The target is an IPExxxVDY family protein from Flavobacteriaceae.

Target sequence: MQAHKMLLDEVEEVDFKLIAIYANLEPYKMAFLLNRFLNLKLMRSRFDVDFNHKDVQAMYALFTYKDLANYRDYYLVSNKFKGKARKILNAGSLFLEEEVRPLEVNLIPQYKKVDFFLKIEENIEDQQVHQLVNLIGRIPQVQAAYKIHVDQLKSKQNLIFE

Starting minibinder sequence: SQEEKQKLVDEYYDELAELMEEASNEKLKEYADIANKFLIISESGNITEEQVEALYKIVKKVKKEVKQ

Predicted starting complex, target first:
């Protein structure tokens, strides 16, 4: 019973591969470069990835590509949301006062410097991931890229896009 | 044992990834290239003691560079 339960959890956690990308680019530009250099067809999702934090609702740009020929799904997501925290200071007053502070909230807090993640689901092997990492690292506007061990990721539920 | 070597390599990889959070922008490509080499070793299925020791020394060096 315990072994069966643990196997199911492990299979779900290993179903996708994840590449961290360091690139100071707008999300559309990152998607364009990935499409050109990796021969993908990433398109902006109709809806951003939304997360509610204590003081702000963060939204992260999402691009998707379902590669039916290879049985593989690609997801490009921004890791950084820059917003403003608002705090109401005198809720019992006739005049509402608020404090506005800039803040940056990460989709995956464990990797704050990472600008984008490329998530790949379904039919992909580790050697193919290495090839993608090498191609991404050769894009001139990309500072660096590397594969993340998803098994060690603390916030992996934040990368489930449905 | 291979299981213990696998755990050590994965731990060193994760430590390197955490150190990249403190790395300067100029070092990111170098450390990413190192991380990708760690992954090749981790996924080989046949990790040697020499490889484990080499990876440990690399992580230790990177740790010193980041904390300067």

All structures and binding effects described here come from computational models of the complex, not from measurements.

The first design changes K to N at position 29, in the binder's second helix, and is predicted to destabilize the complex greatly. K29 only grazes target G137, Q143 and A144, yet with asparagine the binder cannot be placed reliably. Such light contacts do not explain so large a loss. The starting sequence remains the reference, the best design so far, on which each new one is built.

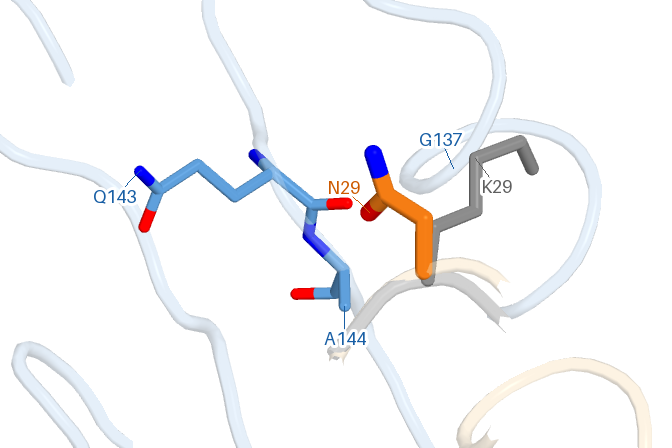
K to N at position 29, overlaid on the reference pose, with the old side chain gray, the new one orange and target G137, Q143 and A144 blue. Dashes in these pictures mark polar contacts in a single prediction; only those that persist from model to model count as bonds in the text.

Changing E to P at position 21, L to S at position 28 and S to D at position 42 is also predicted to be strongly destabilizing. In the reference, E21 in the first helix hydrogen-bonds to the backbone of target K112 and K113. In the second helix, L28 rests against target Y22, while S42 has no lasting contact. The new binding mode is uncertain. Proline could distort the helix and serine offers little nonpolar surface, but their effects cannot be separated.

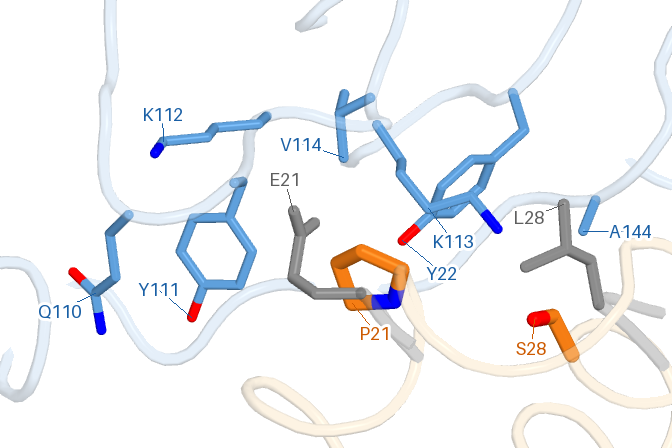
E to P at position 21 and L to S at position 28, overlaid on the reference pose near target Y22 and Q110 to V114.

With Y to W at position 13, in the first helix, predicted stability falls sharply. Y13 hydrogen-bonds to the backbone of target K147 and lies against target H149. Tryptophan yields no dependable arrangement of the two chains, perhaps because its larger ring does not fit.

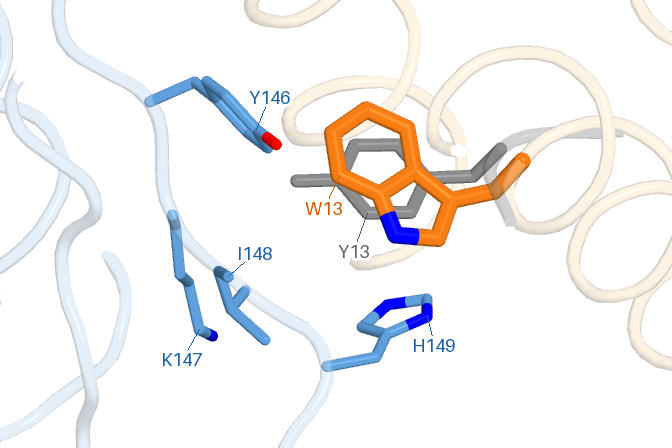
Y to W at position 13, overlaid on the reference pose beside target Y146 to H149.

L to D at position 39, in the second helix, is predicted to stabilize the complex greatly. Leucine simply leans on target K147 and H149. Aspartate keeps the contact with K147, forms a salt bridge to it, and hydrogen-bonds to target H130 and H149. A carboxylate appears to suit this patch of lysine and histidines much better than a hydrocarbon does. This design becomes the reference.

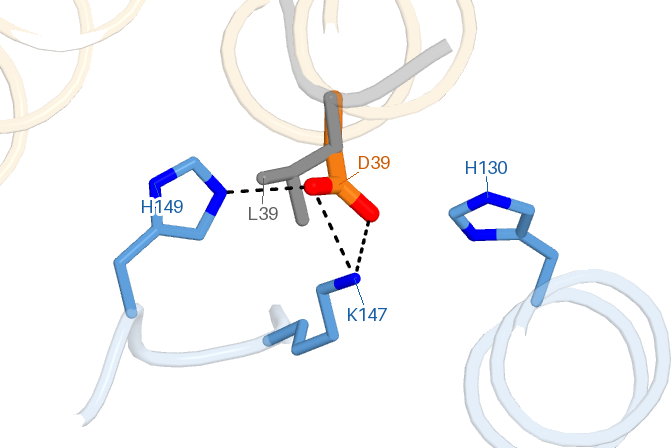
L to D at position 39, with target H130, K147 and H149.

The next design combines A to K at position 17, L to Y at position 28 and K to R at position 29, for a large predicted destabilization. K17, in the first helix, touches target Y146 as alanine did. Y28 keeps target Y22 and also reaches K113 and Q143, while R29 stays at the fringe. The contacts give no clear cause, and show that touching more of the target need not help.

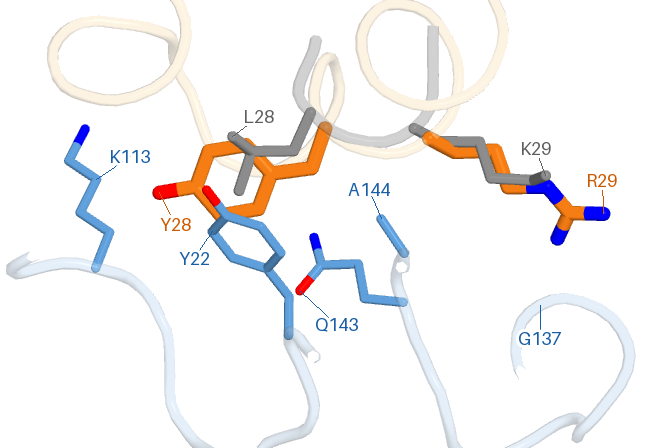
L to Y at position 28 and K to R at position 29, with target Y22, K113, G137, Q143 and A144.

On its own, K to T at position 29 is predicted to destabilize the complex. Threonine gains a hydrogen bond to the backbone of target Q143, which lysine only brushed. However, binder A32 loses its packing against target Y146, and binder D39 against target K147. The local gain may come at the price of a poorer fit along the helix.

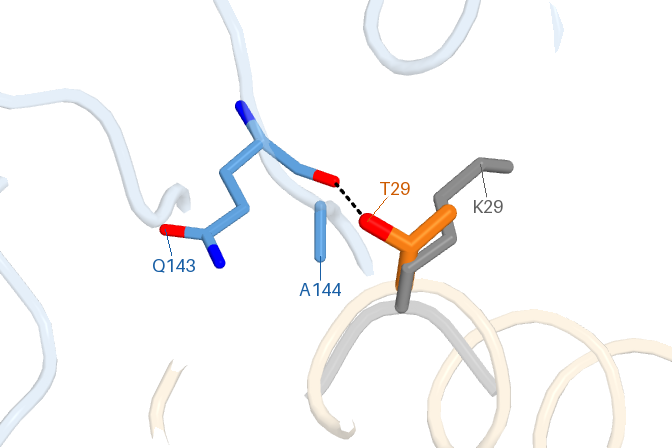
K to T at position 29, with target Q143 and A144.

A large destabilization is predicted for D to Y at position 39. Tyrosine hydrogen-bonds to target D126 and lies against D126, V129, H130 and K147. But the salt bridge from position 39 to target K147 disappears, as does the one from binder E43. As with leucine, the result suggests that charge pairing matters more here than contact area.

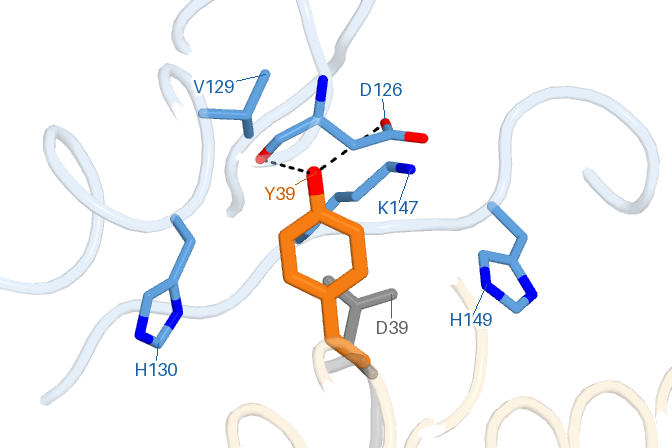
D to Y at position 39, with target D126, V129, H130, K147 and H149.

Changing N to V at position 36, in the second helix, destabilizes the modelled complex. Asparagine hydrogen-bonds to the backbone of target A145 and sits against Y146, whereas valine only skims target V133 and A145. Valine's side chain has no polar group to offer that backbone, which probably contributes to the loss. Binder E21 also stops packing against target K113.

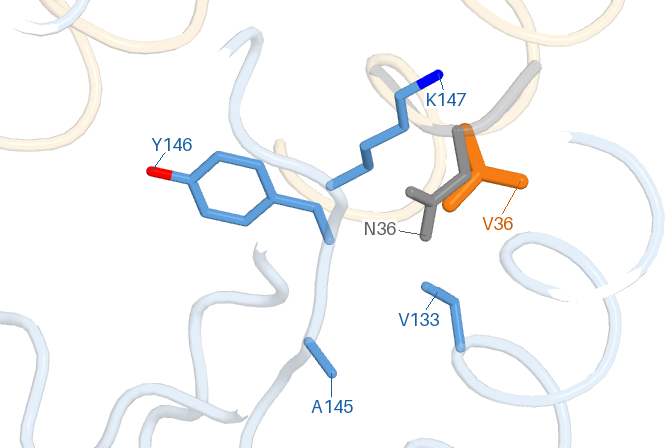
N to V at position 36, with target V133, A145, Y146 and K147.

Together, D to P at position 10, M to Q at position 20 and E to S at position 21, all in the first helix, are predicted to destabilize the complex. Position 10 remains marginal, and Q20 keeps methionine's contact with target Y146 but not Y22. S21 bonds to target Y22 through its own backbone, yet gives up the hydrogen bonds to target K112 and K113. New contacts elsewhere, including a hydrogen bond from binder E18 to target Q110, apparently do not compensate.

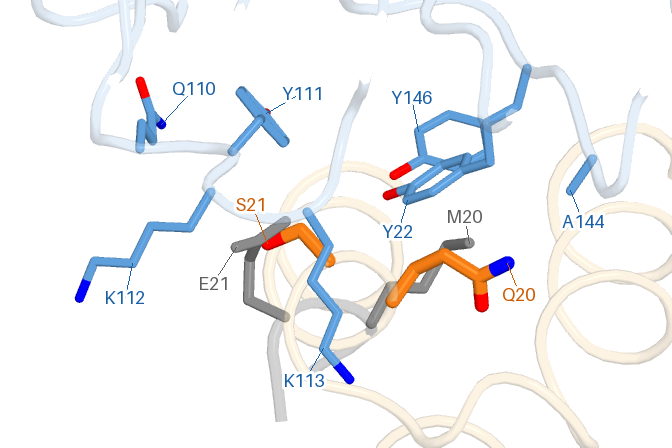
E to S at position 21 and M to Q at position 20, with target Y22, Q110 to K113, A144 and Y146.

Another design makes E to I at position 21, K to T at position 29 and D to N at position 39, and the predicted complex is far less stable. No trustworthy placement emerges. Isoleucine cannot reproduce glutamate's side-chain hydrogen bonds to the target loop, and asparagine lacks the charge to pair with target K147. Both are plausible causes, and T29 was already unfavorable alone.

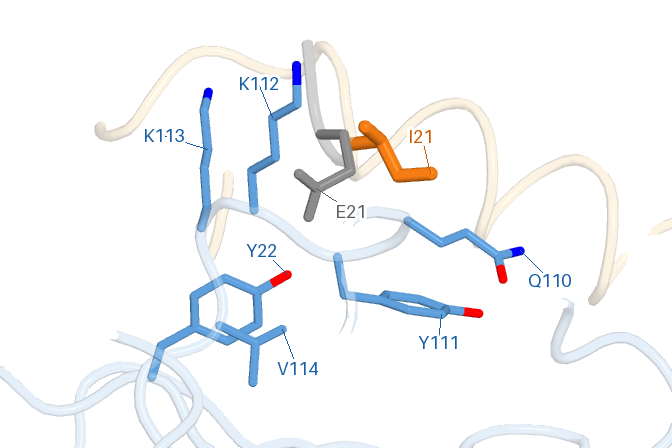
E to I at position 21, with target Y22 and Q110 to V114.

E to Y at position 21 is predicted to destabilize the complex severely. Tyrosine lies against target K112 and K113, and its own backbone bonds to K113, but the side-chain hydrogen bonds to the target's backbone are gone. Binder A32 also loses target Y146. This single change suggests that the loop needs a well-placed polar group more than an aromatic surface.

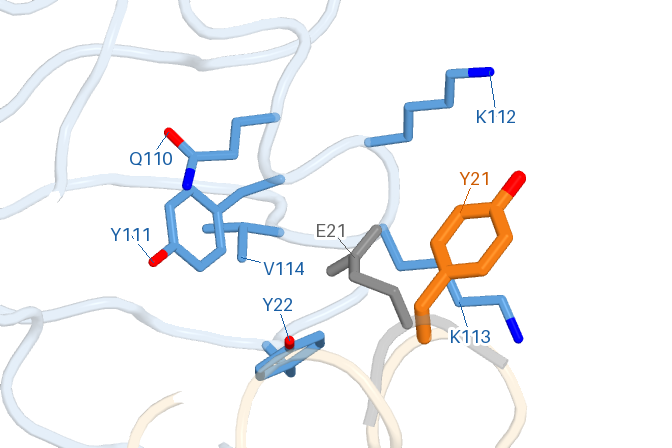
E to Y at position 21, with target Y22 and Q110 to V114.

Shortening E to D at position 43, in the second helix, is predicted to stabilize the complex. Aspartate keeps the salt bridge to target K147 and adds packing and a hydrogen bond with target H130. It still sits near the like charge of target D126, so the gain more likely comes from engaging the histidine than from escaping repulsion. The reference now carries D39 and D43.

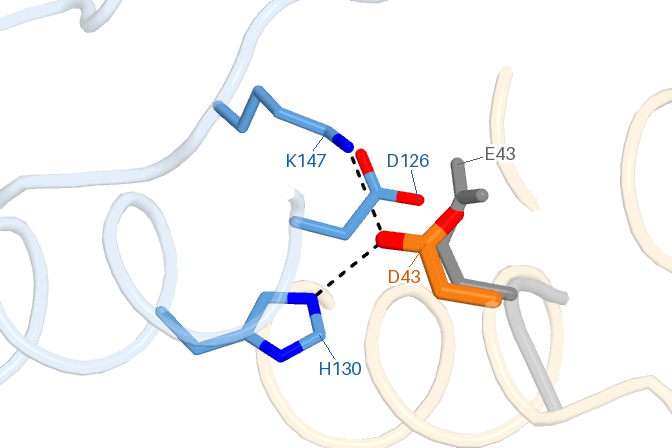
E to D at position 43, with target D126, H130 and K147.

Predicted stability drops steeply with M to Y at position 20, N to Y at position 25 and D to L at position 39. In the reference, M20 rests on target Y22 and Y146, and N25, early in the second helix, bonds through its backbone to target Q143. The new complex is too uncertain to read contacts from. Restoring leucine removes the favorable aspartate, though the bulky tyrosines may also contribute.

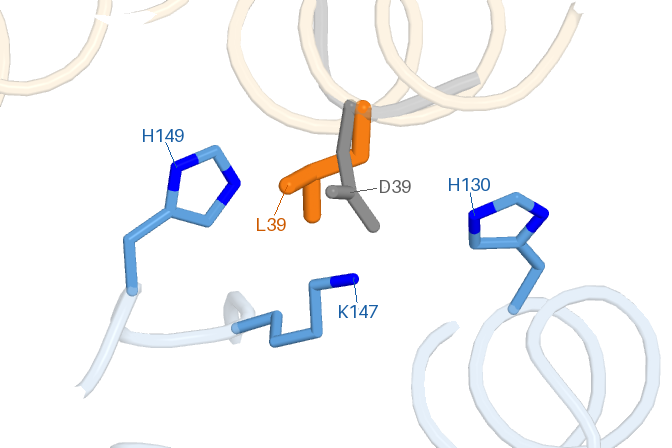
D to L at position 39, overlaid on the reference pose with target H130, K147 and H149.

Combining Y to T at position 13, E to D at position 21 and K to P at position 29 is predicted to destabilize the complex. T13 still touches target H149 but loses tyrosine's bond to the K147 backbone. D21 preserves the hydrogen bonds to target K112 and K113, and P29 makes only faint contact. Proline may strain the second helix, but this design does not isolate it.

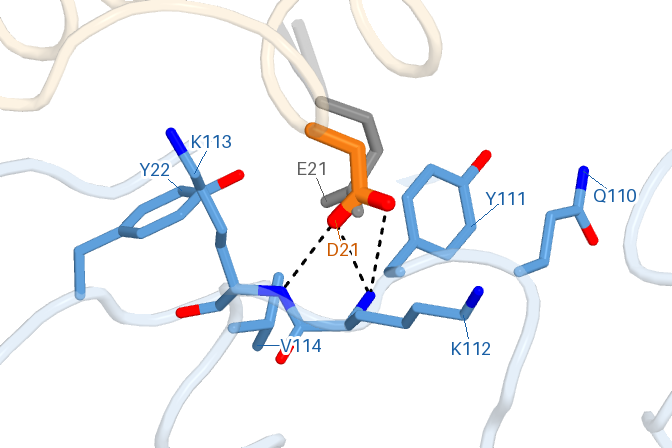
E to D at position 21, with target Y22 and Q110 to V114.

Combining D to Y at position 10, Y to V at position 13 and E to Q at position 21 stabilizes the modelled complex. Y10 settles against target H149, which aspartate hardly reached. V13 also touches H149, though the bond to the target K147 backbone is lost. Q21 retains the bonds to the backbone of target K112 and K113 and adds others to target Y22 and Y146, in keeping with an amide's ability to both donate and accept.

Elsewhere, binder D14 and E18 gain hydrogen bonds to target H149 and Q110, respectively. Binder A35 loses target Y146, and binder D39 loses its bond to target H130 and its packing on K147. No single change can take the credit, and all three pass into the reference.

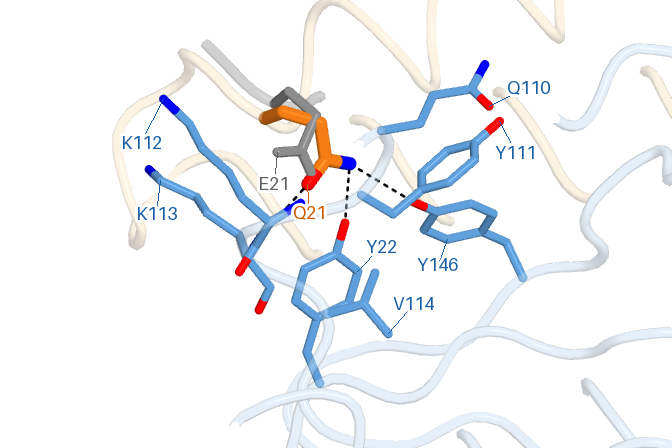
E to Q at position 21, with target Y22, Q110 to V114 and Y146.

Destabilization is predicted for E to D at position 18, E to F at position 22 and N to Y at position 36. In the first helix, D18 loses the hydrogen bond to target Q110, and F22 loses the salt bridge to target K112. Y36 lies against target H130, V133 and N134 instead of bonding to the A145 backbone. Each change removes a polar interaction, so any could be responsible.

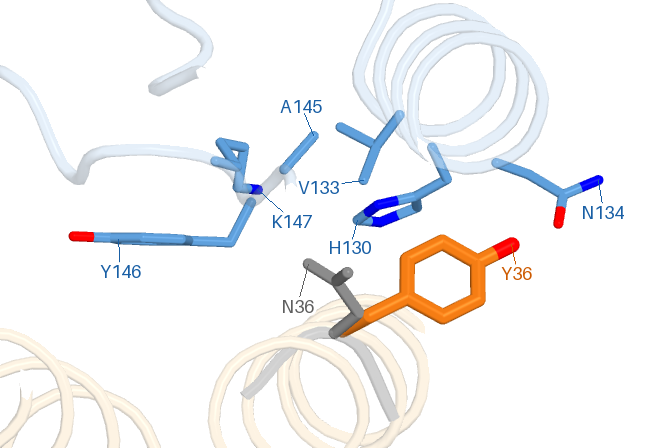
N to Y at position 36, with target H130, V133, N134 and A145 to K147.

V to T at position 13 leaves predicted stability essentially unchanged. Threonine, similar to valine in size, touches target H149 more lightly, and binder D39 no longer packs against that histidine. These contacts seem to tolerate some loosening. The reference keeps valine.

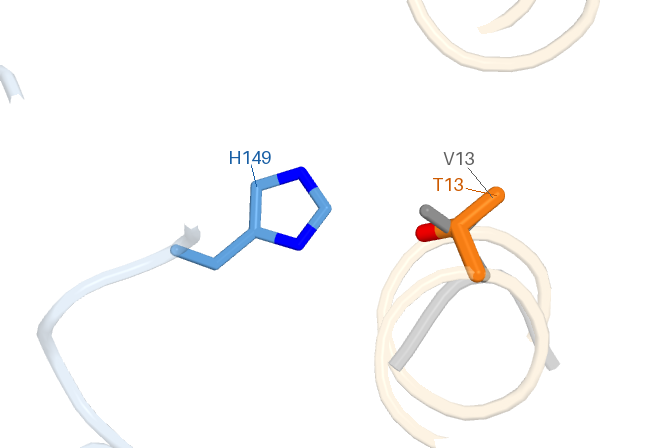
V to T at position 13, with target H149.

Lengthening D to E at position 14, in the first helix, is predicted to destabilize the complex. Aspartate touches and hydrogen-bonds to target H149, whereas glutamate lies against target Q152 instead. Since the charge is the same, the extra methylene probably carries the carboxylate away from its partner.

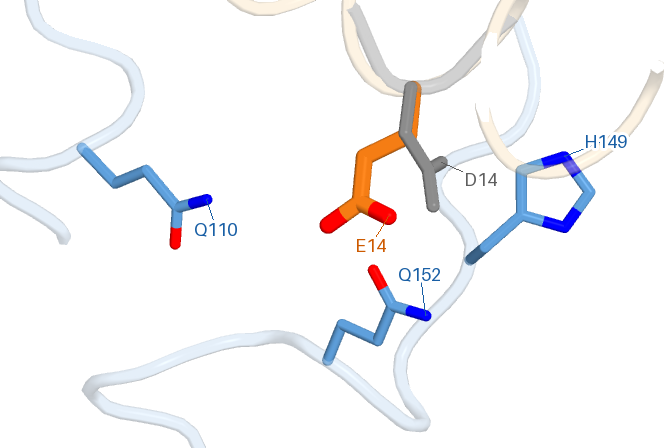
D to E at position 14, with target Q110, H149 and Q152.

The best design overall is therefore the reference with Y10, V13, Q21, D39 and D43. Its interface is modelled with confidence, and its complex is predicted to be far more stable than the starting one.

Final sequence: SQEEKQKLVYEYVDELAELMQEASNEKLKEYADIANKFDIISDSGNITEEQVEALYKIVKKVKKEVKQ

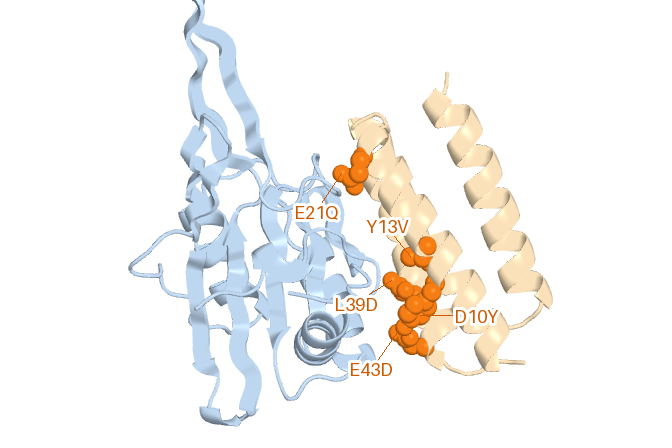
The whole final complex, with the target pale blue, the binder pale orange and side chains that differ from the start as orange spheres.

Against this target, the predictions favor short acidic side chains at binder positions 39 and 43, facing target H130, K147 and H149. They also favor aspartate at position 14 for target H149 and asparagine at position 36 for the backbone of target A145. Single changes support each of these choices. At position 21 they favor a polar side chain that bonds to the backbone of target K112 and K113, with glutamine preferred as part of a combination with Y10 and V13.

Around these positions, the best model keeps nonpolar A17, M20 and L28 against the target's Y22 and Y146 patch, I40 against target H130, and E18 and E22 paired with target Q110 and K112, although none is tested alone. Lysine is worth retaining at position 29 despite its sparse contacts. The predictions disfavor tryptophan at position 13 and trading the polar interactions at positions 21, 36 and 39 for hydrophobic or aromatic packing. Every design that puts proline into a helix also fares worse, though always alongside other changes.